Side-chain changes in a minibinder against ribonuclease VapC

The target was ribonuclease VapC from Gammaproteobacteria.

Target sequence: MKLFLDACAVIYLIESHQEQGRKTRVLVDDARKANAQLAVSRLSFLECRVLPLKTRNAELLDCYDRFFRLPGLEIVELDTTVIDIATELRANHAGTLRTPDAIQLACALLSGADQFLTGDKKLAAIQEIKVIVV

Starting binder sequence: NNRSEEEQAEALIEKYEGSESLYGAQMKIEEELAELGLSPLADDARDRANERNEARQDELERERQ

Predicted starting complex, target first:
Amino acid sequence: MKLFLDACAVIYLIESHQEQGRKTRVLVDDARKANAQLAVSRLSFLECRVLPLKTRNAELLDCYDRFFRLPGLEIVELDTTVIDIATELRANHAGTLRTPDAIQLACALLSGADQFLTGDKKLAAIQEIKVIVV
Amino acid sequence: NNRSEEEQAEALIEKYEGSESLYGAQMKIEEELAELGLSPLADDARDRANERNEARQDELERERQ
């Protein structure tokens, strides 16, 4: 089983002390204990680090660096295949799917992920992959 | 300094108590347990650290409300 996290899910995992963070940590911990594969987009490395860089938060930057180096974590790189898939996803969803979300979903599909973990309720309508909303 | 394995795990949990990132603390504990050859304790140590930190965050949230 492969669980893909979008950028907001990664941010919840690392930074949130609220219920969405708690739910995300439980889901990820359960997946790891079950030896499931975790996957993320390289795009999330950008998205997670913008605010910590702006605020000079060295501790959070270290946490994200460690997360992206976790043994067994799959990182889907951004290449022309990802862009082609994201383009098709946007075309099929009539302007309701924003480009960053389309890239995240494209990475998840290319990775063969079984589930897509997000904090965005609007993505629950996506049918190309099973979406779990925290 | 011959500590029991459980004492070593507890010391790591205490070391990272109050960390800004709850999952960050868990990753650091897991890494240090692996360096000590104590990886079999990682799941329990993460659970204990998480429960302790979440209880602390719940208390802080109640004080703010």
């Amino acid at each position: 089983m492969k669980l893909f996290l979008d950028a907001c899910a990664v941010i919840y995992l690392i930074e949130s002390h609220q219920e969405q963070g708690r739910k995300t940590r439980v889901l990820v911990d359960d997946a790891r204990k079950a030896n499931a594969q975790l996957a993320v987009s390289r795009l999330s490395f950008l998205e997670c680090r913008v605010l910590p860089l702006k605020t000079r938060n060295a501790e959070l930057l270290d946490c994200y660096d460690r997360f992206f180096r976790l043994p067994g974590l799959e990182i889907v790189e951004l290449d022309t295949t990802v862009i082609d898939i994201a383009t098709e996803l946007r075309a099929n969803h009539a302007g309701t799917l924003r480009t960053p979300d389309a890239i995240q979903l494209a990475c998840a599909l290319l990775s063969g992920a079984d589930q897509f973990l997000t904090g965005d309720k609007k993505l629950a309508a996506i049918q190309e992959i099973k979406v779990i909303v925290v | 300094n011959n500590r029991s394995e459980e004492e070593q795990a507890e010391a790591l949990i205490e070391k990272y108590e109050g960390s800004e990132s709850l999952y960050g603390a868990q990753m650091k504990i897991e890494e240090e347990l692996a360096e000590l050859g104590l990886s079999p304790l990682a799941d329990d140590a993460r659970d204990r650290a998480n429960e302790r930190n979440e209880a602390r965050q719940d208390e802080l949230e109640r004080e703010r409300q």

All structures and outcomes here were computed rather than measured, with each effect judged by comparing predicted interfaces.

The first candidate made the changes E31->N/E54->K/R64->P to the starting binder, which served as the baseline. Binder E31 had formed a salt bridge with target R66, E54 had rested against target R22, and R64 had no steady partner. The candidate ranked far lower and could not be placed confidently on the target. Removing two acids beside arginines was a plausible cause, although a proline might also have disturbed the end of helix 3.

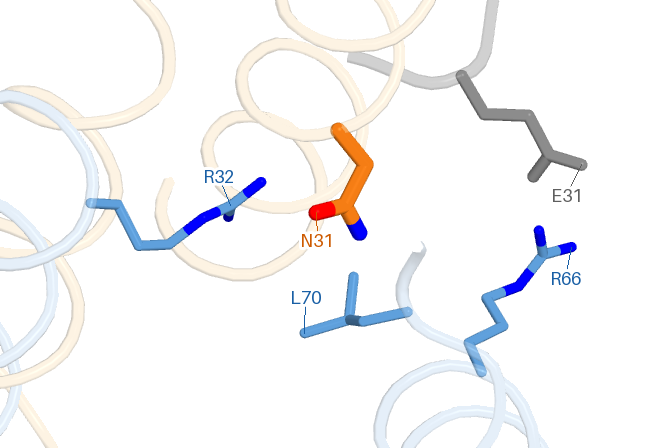
E31->N laid onto the baseline pose near target R32, R66 and L70, with the old side chain gray, the new one orange and target residues blue. Here and below, any dashes link polar atoms that lie close in one sampled model; some don't hold up in repeat predictions, and the text doesn't count them.

M27->D changed a single residue in binder helix 2, where methionine had packed against target C63, R66, F67 and L70. This was predicted to impair binding severely, and no reliable pose emerged. Despite the nearby arginine, the patch was mostly nonpolar, so a carboxylate there probably lost its water with little in return.

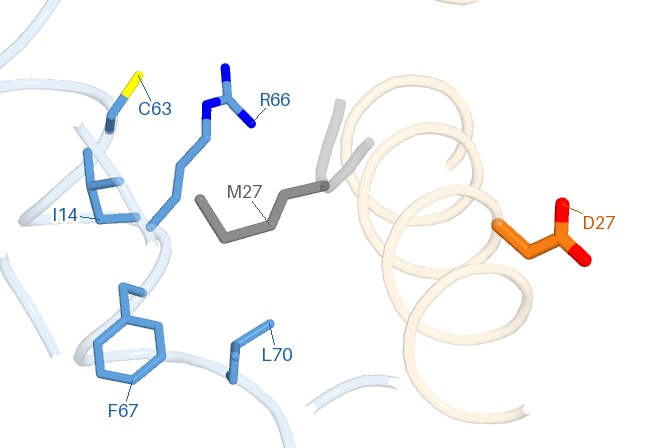
M27->D laid onto the baseline pose among target I14, C63, R66, F67 and L70.

Next came L38->F/E54->I, both in binder helix 3. L38 had made no consistent contact with the target, while E54 had lain against target R22. The pair ranked far worse, with no convincing placement. A branched hydrophobe may have suited the arginine poorly, or the phenylalanine may have upset the binder's own packing.

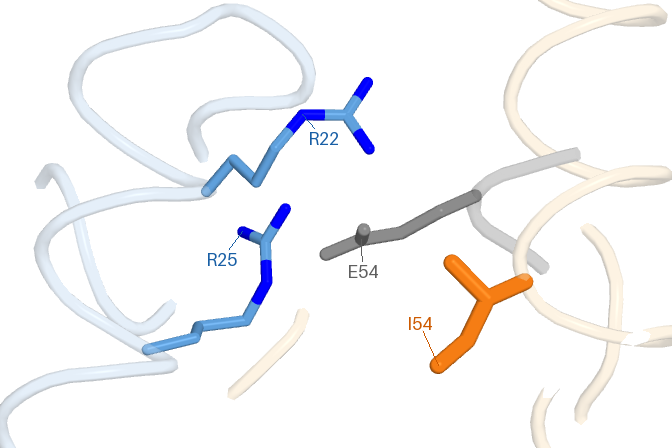
E54->I superimposed on the baseline pose beside target R22 and R25.

L22->W/Y23->W enlarged two neighbors in binder helix 2. L22 had touched target H17 and R25, and Y23 had nestled against target L13, I14, R25, V28 and F67 while hydrogen bonding to R32. The candidate ranked far below the baseline, and its position on the target was uncertain. Two indole rings were probably more than this closely fitted region could take.

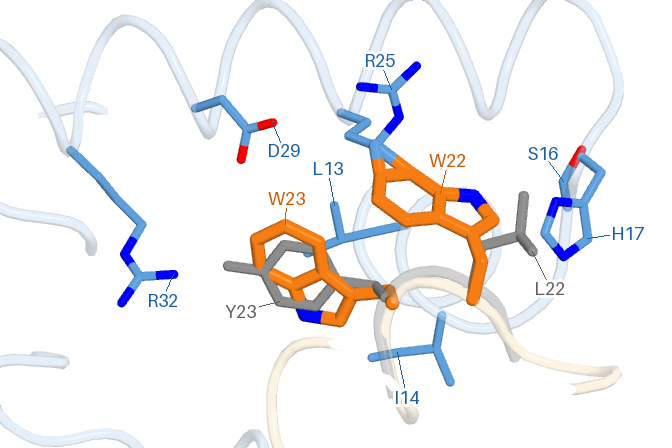
L22->W and Y23->W with target L13, I14, H17, R25 and R32.

The changes E20->M/N50->R involved a loop residue and a helix 3 residue with no steady target contact. Binder E20 had made backbone hydrogen bonds to target H17 and E59, bonded to N57 and touched L60, though its charge sat close to that of E59. Binding was predicted to be greatly impaired. No dependable pose remained, but lost polar contacts or an extra positive charge facing an arginine-rich surface could have been responsible.

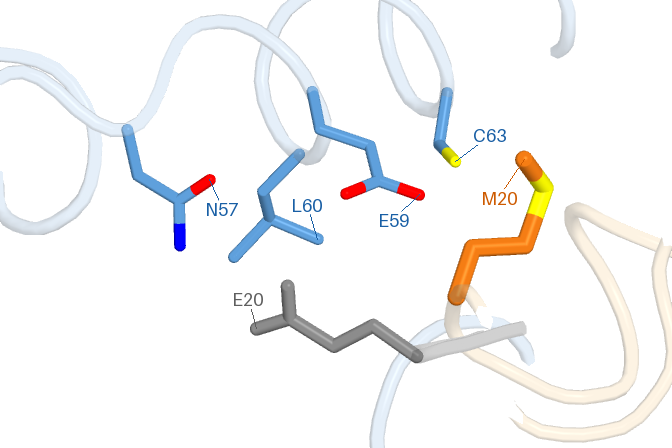
E20->M near target N57, E59, L60 and C63.

Another candidate combined Y23->F/A25->V/R46->Y. Binder Y23 had offered its hydroxyl to target R32, A25 had no regular partner, and R46 had paired with target D29 while lying near the like-charged R32. It ranked much lower and gave no confident complex. The loss of both a hydrogen bond and a salt bridge was a reasonable explanation, though valine is also a poorer helix former than alanine.

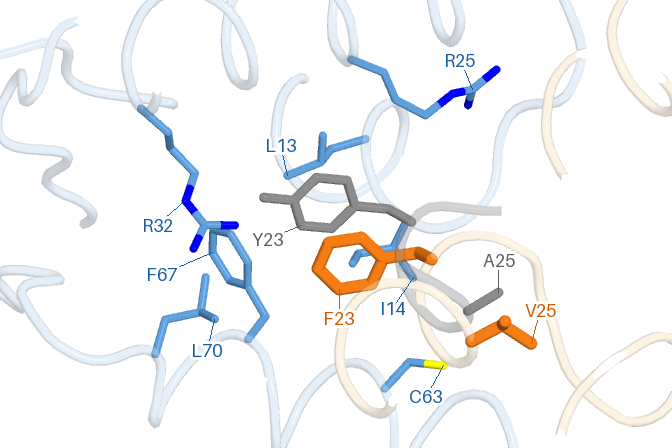
Y23->F and A25->V laid onto the baseline pose, with target L13, I14, R25, R32 and F67.

E20->N/E54->Q replaced two binder acids with amides. E20 had contacted target H17, N57, E59 and L60, and E54 had leaned on target R22. The candidate ranked about level with the baseline, which stayed in place. N20 kept only the backbone bond to H17, while Q54 still touched R22 and added a hydrogen bond to target R25. Neither charge seemed essential in this background, although a gain at one site could have masked a loss at the other.

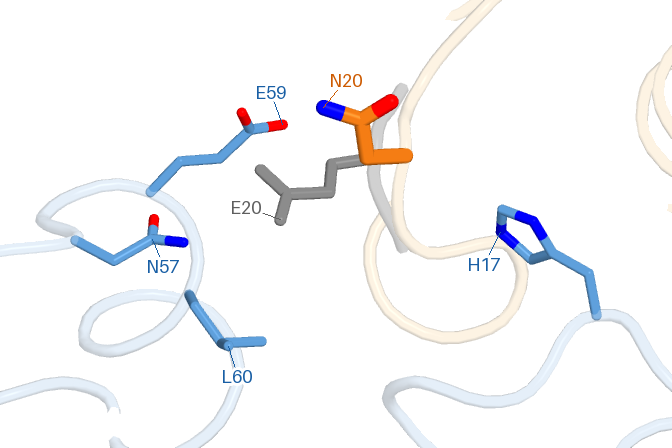
E20->N beside target H17, N57, E59 and L60.

In M27->L/Q57->Y, the binder's methionine had covered target C63, R66, F67 and L70, and its glutamine had only grazed target H17. The pair was predicted to improve binding greatly and became the baseline. L27 packed against R66 and F67, while Y57 lay against H17 and hydrogen bonded to target Q18. Binder K28 and E31 gained salt bridges to target E59 and R69, respectively, though Y23 lost touch with target V28. Leucine may have let helix 2 settle better, and the ring probably gave H17 a broader surface, but their contributions could not be separated.

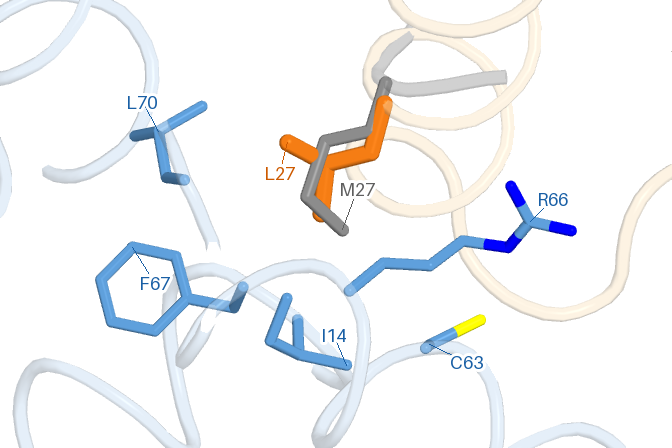
M27->L with target I14, C63, R66, F67 and L70.

On this baseline, D47->T/E54->N neutralized two acids in helix 3. Binder D47 had paired with target K33 while sitting near the like-charged D29, and E54 by now had salt bridges to target R22 and R25. The result ranked far worse. T47 hydrogen bonded to D29 and K33, and N54 merely touched R22. Relieving the repulsion apparently did not repay the lost salt bridges, and asparagine may have been too short to reach R25 as glutamine had.

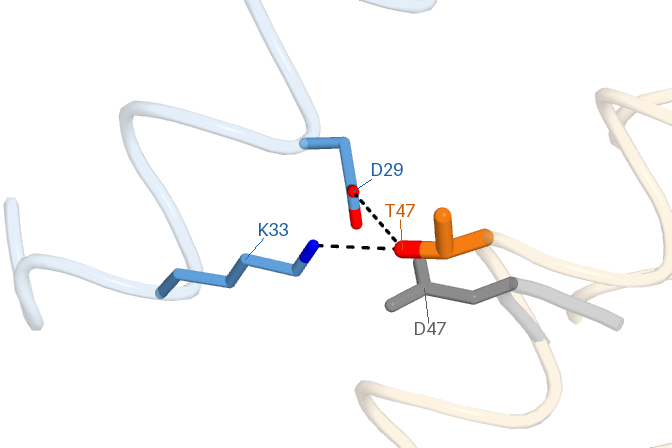
D47->T next to target D29 and K33.

S19->A/E20->V/Y57->M followed. Binder S19 had brushed target E59, E20 had held its contacts with target H17, N57, E59 and L60, and Y57 had engaged target H17 and Q18. This candidate ranked lower. A19 had no steady contact, V20 kept the backbone bond to H17 and touched E59, and M57 only skimmed target H17 and R22. Binder E54 also lost its bridge to target R25. Giving up the aromatic ring likely loosened this end of helix 3, though the loop changes may have contributed.

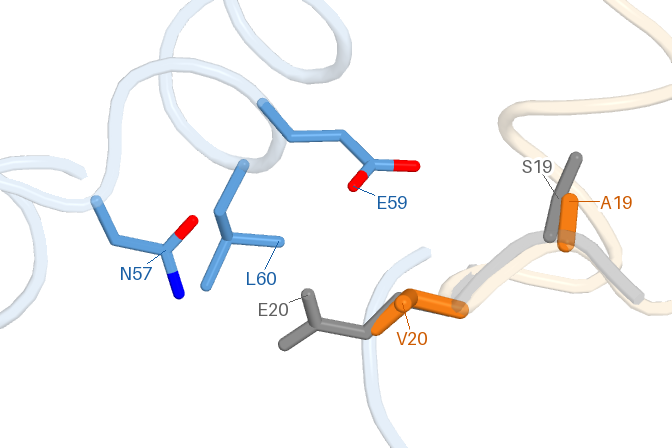
S19->A and E20->V near target N57, E59 and L60.

With E20->F/E30->R/N50->D, the same loop glutamate changed along with binder E30, which had paired with target R32, and N50, which had lightly touched target R25. A large impairment of binding was predicted, and the binder found no trustworthy pose. Setting an arginine opposite R32 was the most obvious suspect among the three changes.

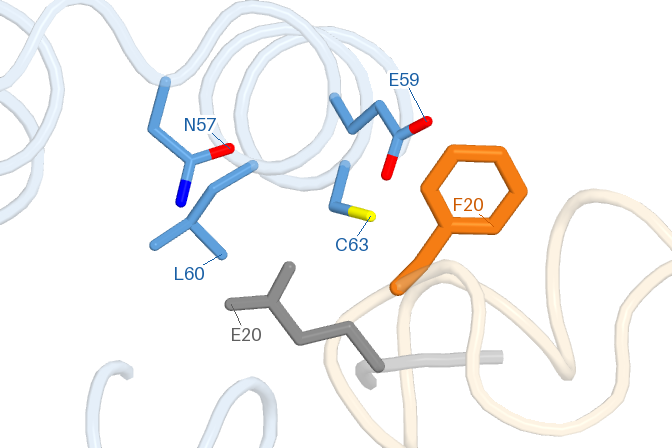
E20->F with target N57, E59, L60 and C63.

E30->D alone kept the charge of the binder residue bridging to target R32 but shortened it by one methylene. It ranked far lower, without a confident placement. This suggested that the salt bridge depended on glutamate's reach, although aspartate's weaker preference for helices could also have mattered.

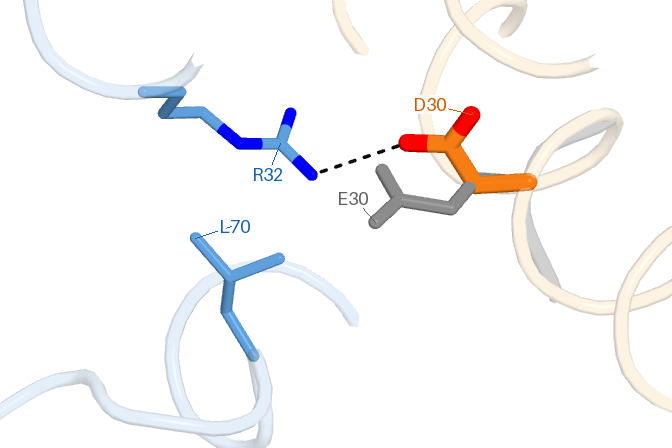
E30->D beside target R32 and L70.

The next candidate carried L22->Y/K28->Q/R46->N. Binder L22 had packed against target H17 and R25, K28 had paired with target E59 and touched R66, and R46 had bridged to target D29. It ranked much worse, and no reliable complex was modelled. As with tryptophan, a large ring at position 22 may have been hard to fit, and the partners of two target acids had been removed as well.

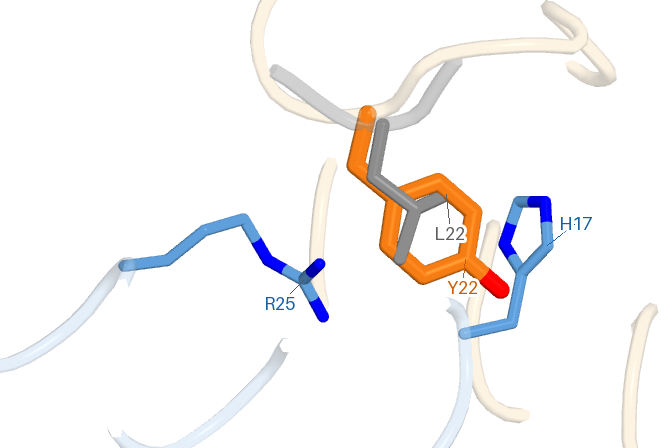
L22->Y near target H17 and R25.

L22->I/R46->N/Y57->W revisited the binder's leucine beside target H17 and R25, its arginine near target D29 and R32, and its tyrosine against target H17 and Q18. The combination ranked higher and was carried forward as the baseline. I22 kept both of leucine's partners, W57 lay on H17 without the bond to Q18, and N46 made no steady contact. Binder Q26 gained a hydrogen bond to target D29, and binder D47 no longer sat close to that acid. Better packing around H17 was a plausible reason, though no change was isolated here.

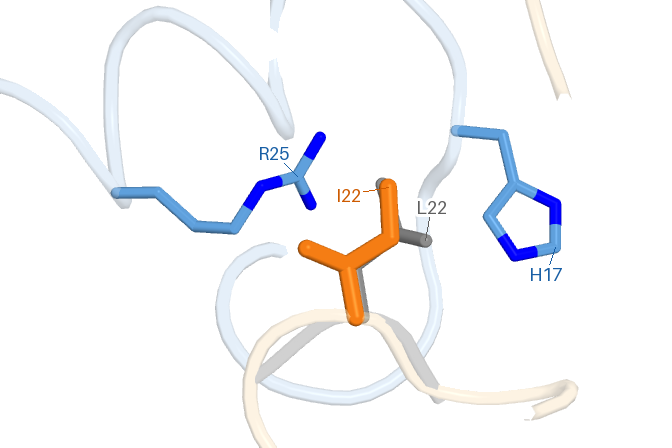
L22->I near target H17 and R25.

E20->S/I22->L restored the binder's leucine and shortened its loop side chain. In this baseline E20 had made only the backbone bond to target H17, and I22 had touched target H17 and R25. The changes were predicted to impair binding sharply. S20 kept the backbone bond, but L22 touched only R25, and binder D58 lost a salt bridge to target R22. The binder may have shifted a little, though these modest differences did not fully explain so large a drop.

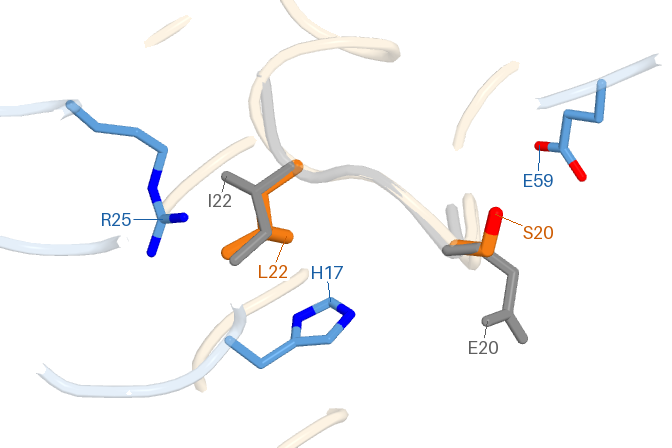
E20->S and I22->L with target H17, R25 and E59.

D47->Q/N50->D/E54->R rearranged the charges along binder helix 3. D47 had paired with target K33, N50 had just reached target R25 and D29, and E54 had bridged to R25. The candidate ranked far lower. None of the new residues held a steady contact, and binder Q26, E31 and D58 lost, respectively, their bond to target D29, packing against R66 and bridge to R22. The helix probably needed its acids at particular places along this basic surface, where an arginine would be repelled.

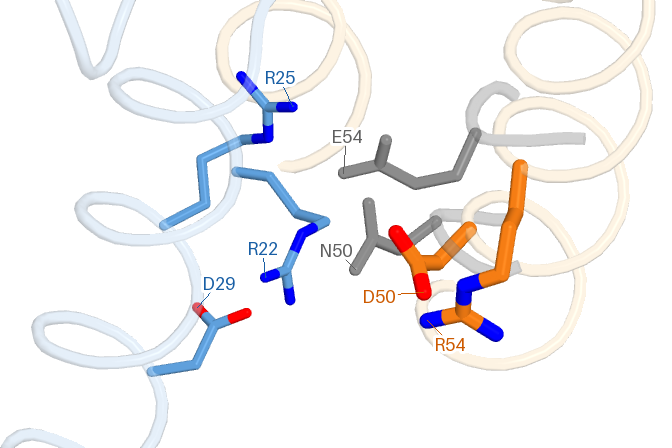
E54->R and N50->D with target R22, R25 and D29.

In E20->R/Y23->M/E54->D, binder E20 had made its backbone bond to target H17, Y23 had packed against target L13, I14 and R25 and bonded to R32, and E54 had paired with R25. This ranked far worse and left the pose unresolved. Methionine offered neither tyrosine's ring nor its hydroxyl, and aspartate may have fallen short of R25, but any of the three changes could have contributed.

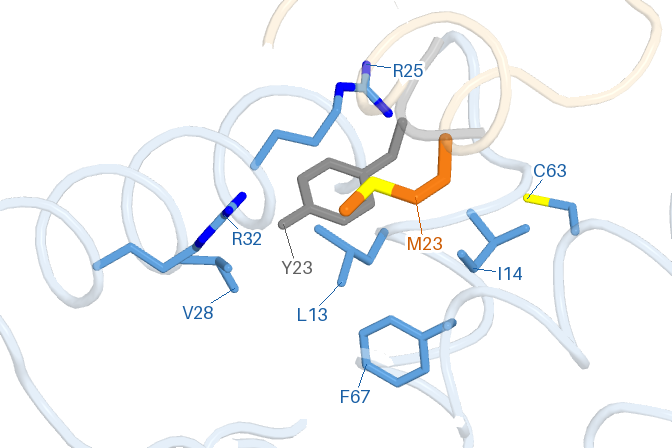
Y23->M among target L13, I14, R25, V28, R32 and F67.

N46->R returned arginine to a binder position where asparagine had no lasting target contact. It was predicted to improve binding and became the baseline. R46 regained its salt bridge to target D29, which apparently outweighed its closeness to target R32, the renewed proximity of binder D47 to D29, and the loss of binder Q26's bond to that acid. The earlier gain from L22->I/R46->N/Y57->W therefore probably came from position 22, position 57 or both.

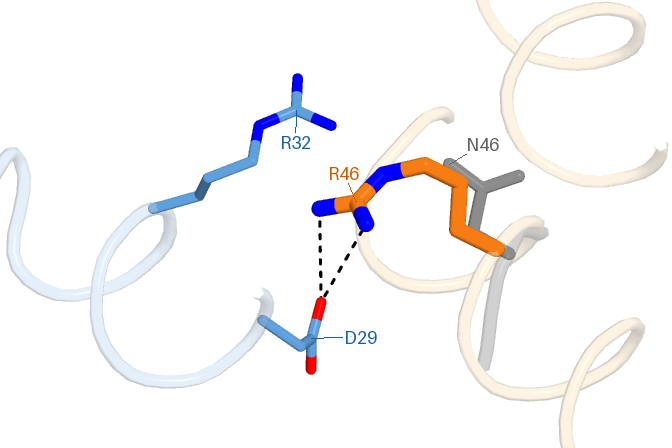
N46->R beside target D29 and R32.

That candidate was the best overall. It differed from the start by L22->I/M27->L/Q57->W, ranked far higher than the start, and had a confidently predicted interface.

Final binder sequence: NNRSEEEQAEALIEKYEGSESIYGAQLKIEEELAELGLSPLADDARDRANERNEARWDELERERQ

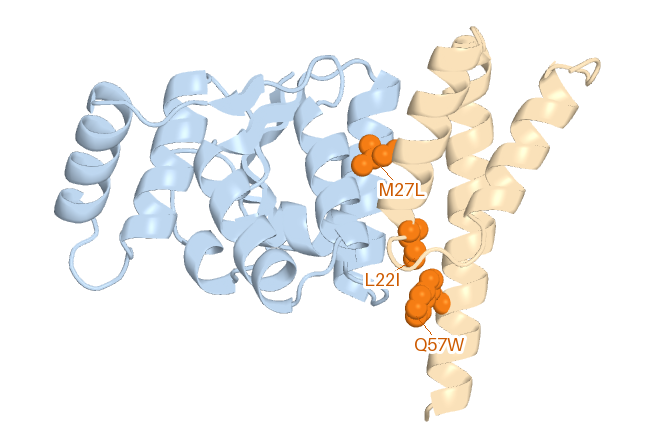
The whole final complex, with the target pale blue, the binder pale orange and the side chains that differ from the start as orange spheres.

Against this target, the predictions favored a closely fitted nonpolar center on binder helix 2. Tyrosine at 23 met target L13, I14 and R25 and bonded to R32, leucine at 27 covered target R66 and F67, and a compact aliphatic residue at 22, isoleucine in the best design, lay against target H17 and R25. An aromatic ring at binder position 57 also packed against H17, while binder loop residues 20 and 21 hydrogen bonded to target H17 and I14.

Around that center, the predictions favored complementary charges with enough reach. Binder E30 paired with target R32, E31 with R66 and R69, D47 with K33, E54 with R22 and R25, and D58 with R22, while binder K28 and R46 met target E59 and D29. Single changes gave the firmest guidance, which was to avoid aspartate at 27, keep glutamate rather than aspartate at 30, and prefer arginine to asparagine at 46. Combined changes argued more tentatively against large rings at 22, replacing the tyrosine at 23, losing the ring at 57, positive charges at 30 or 54, and short or nonpolar side chains at 54.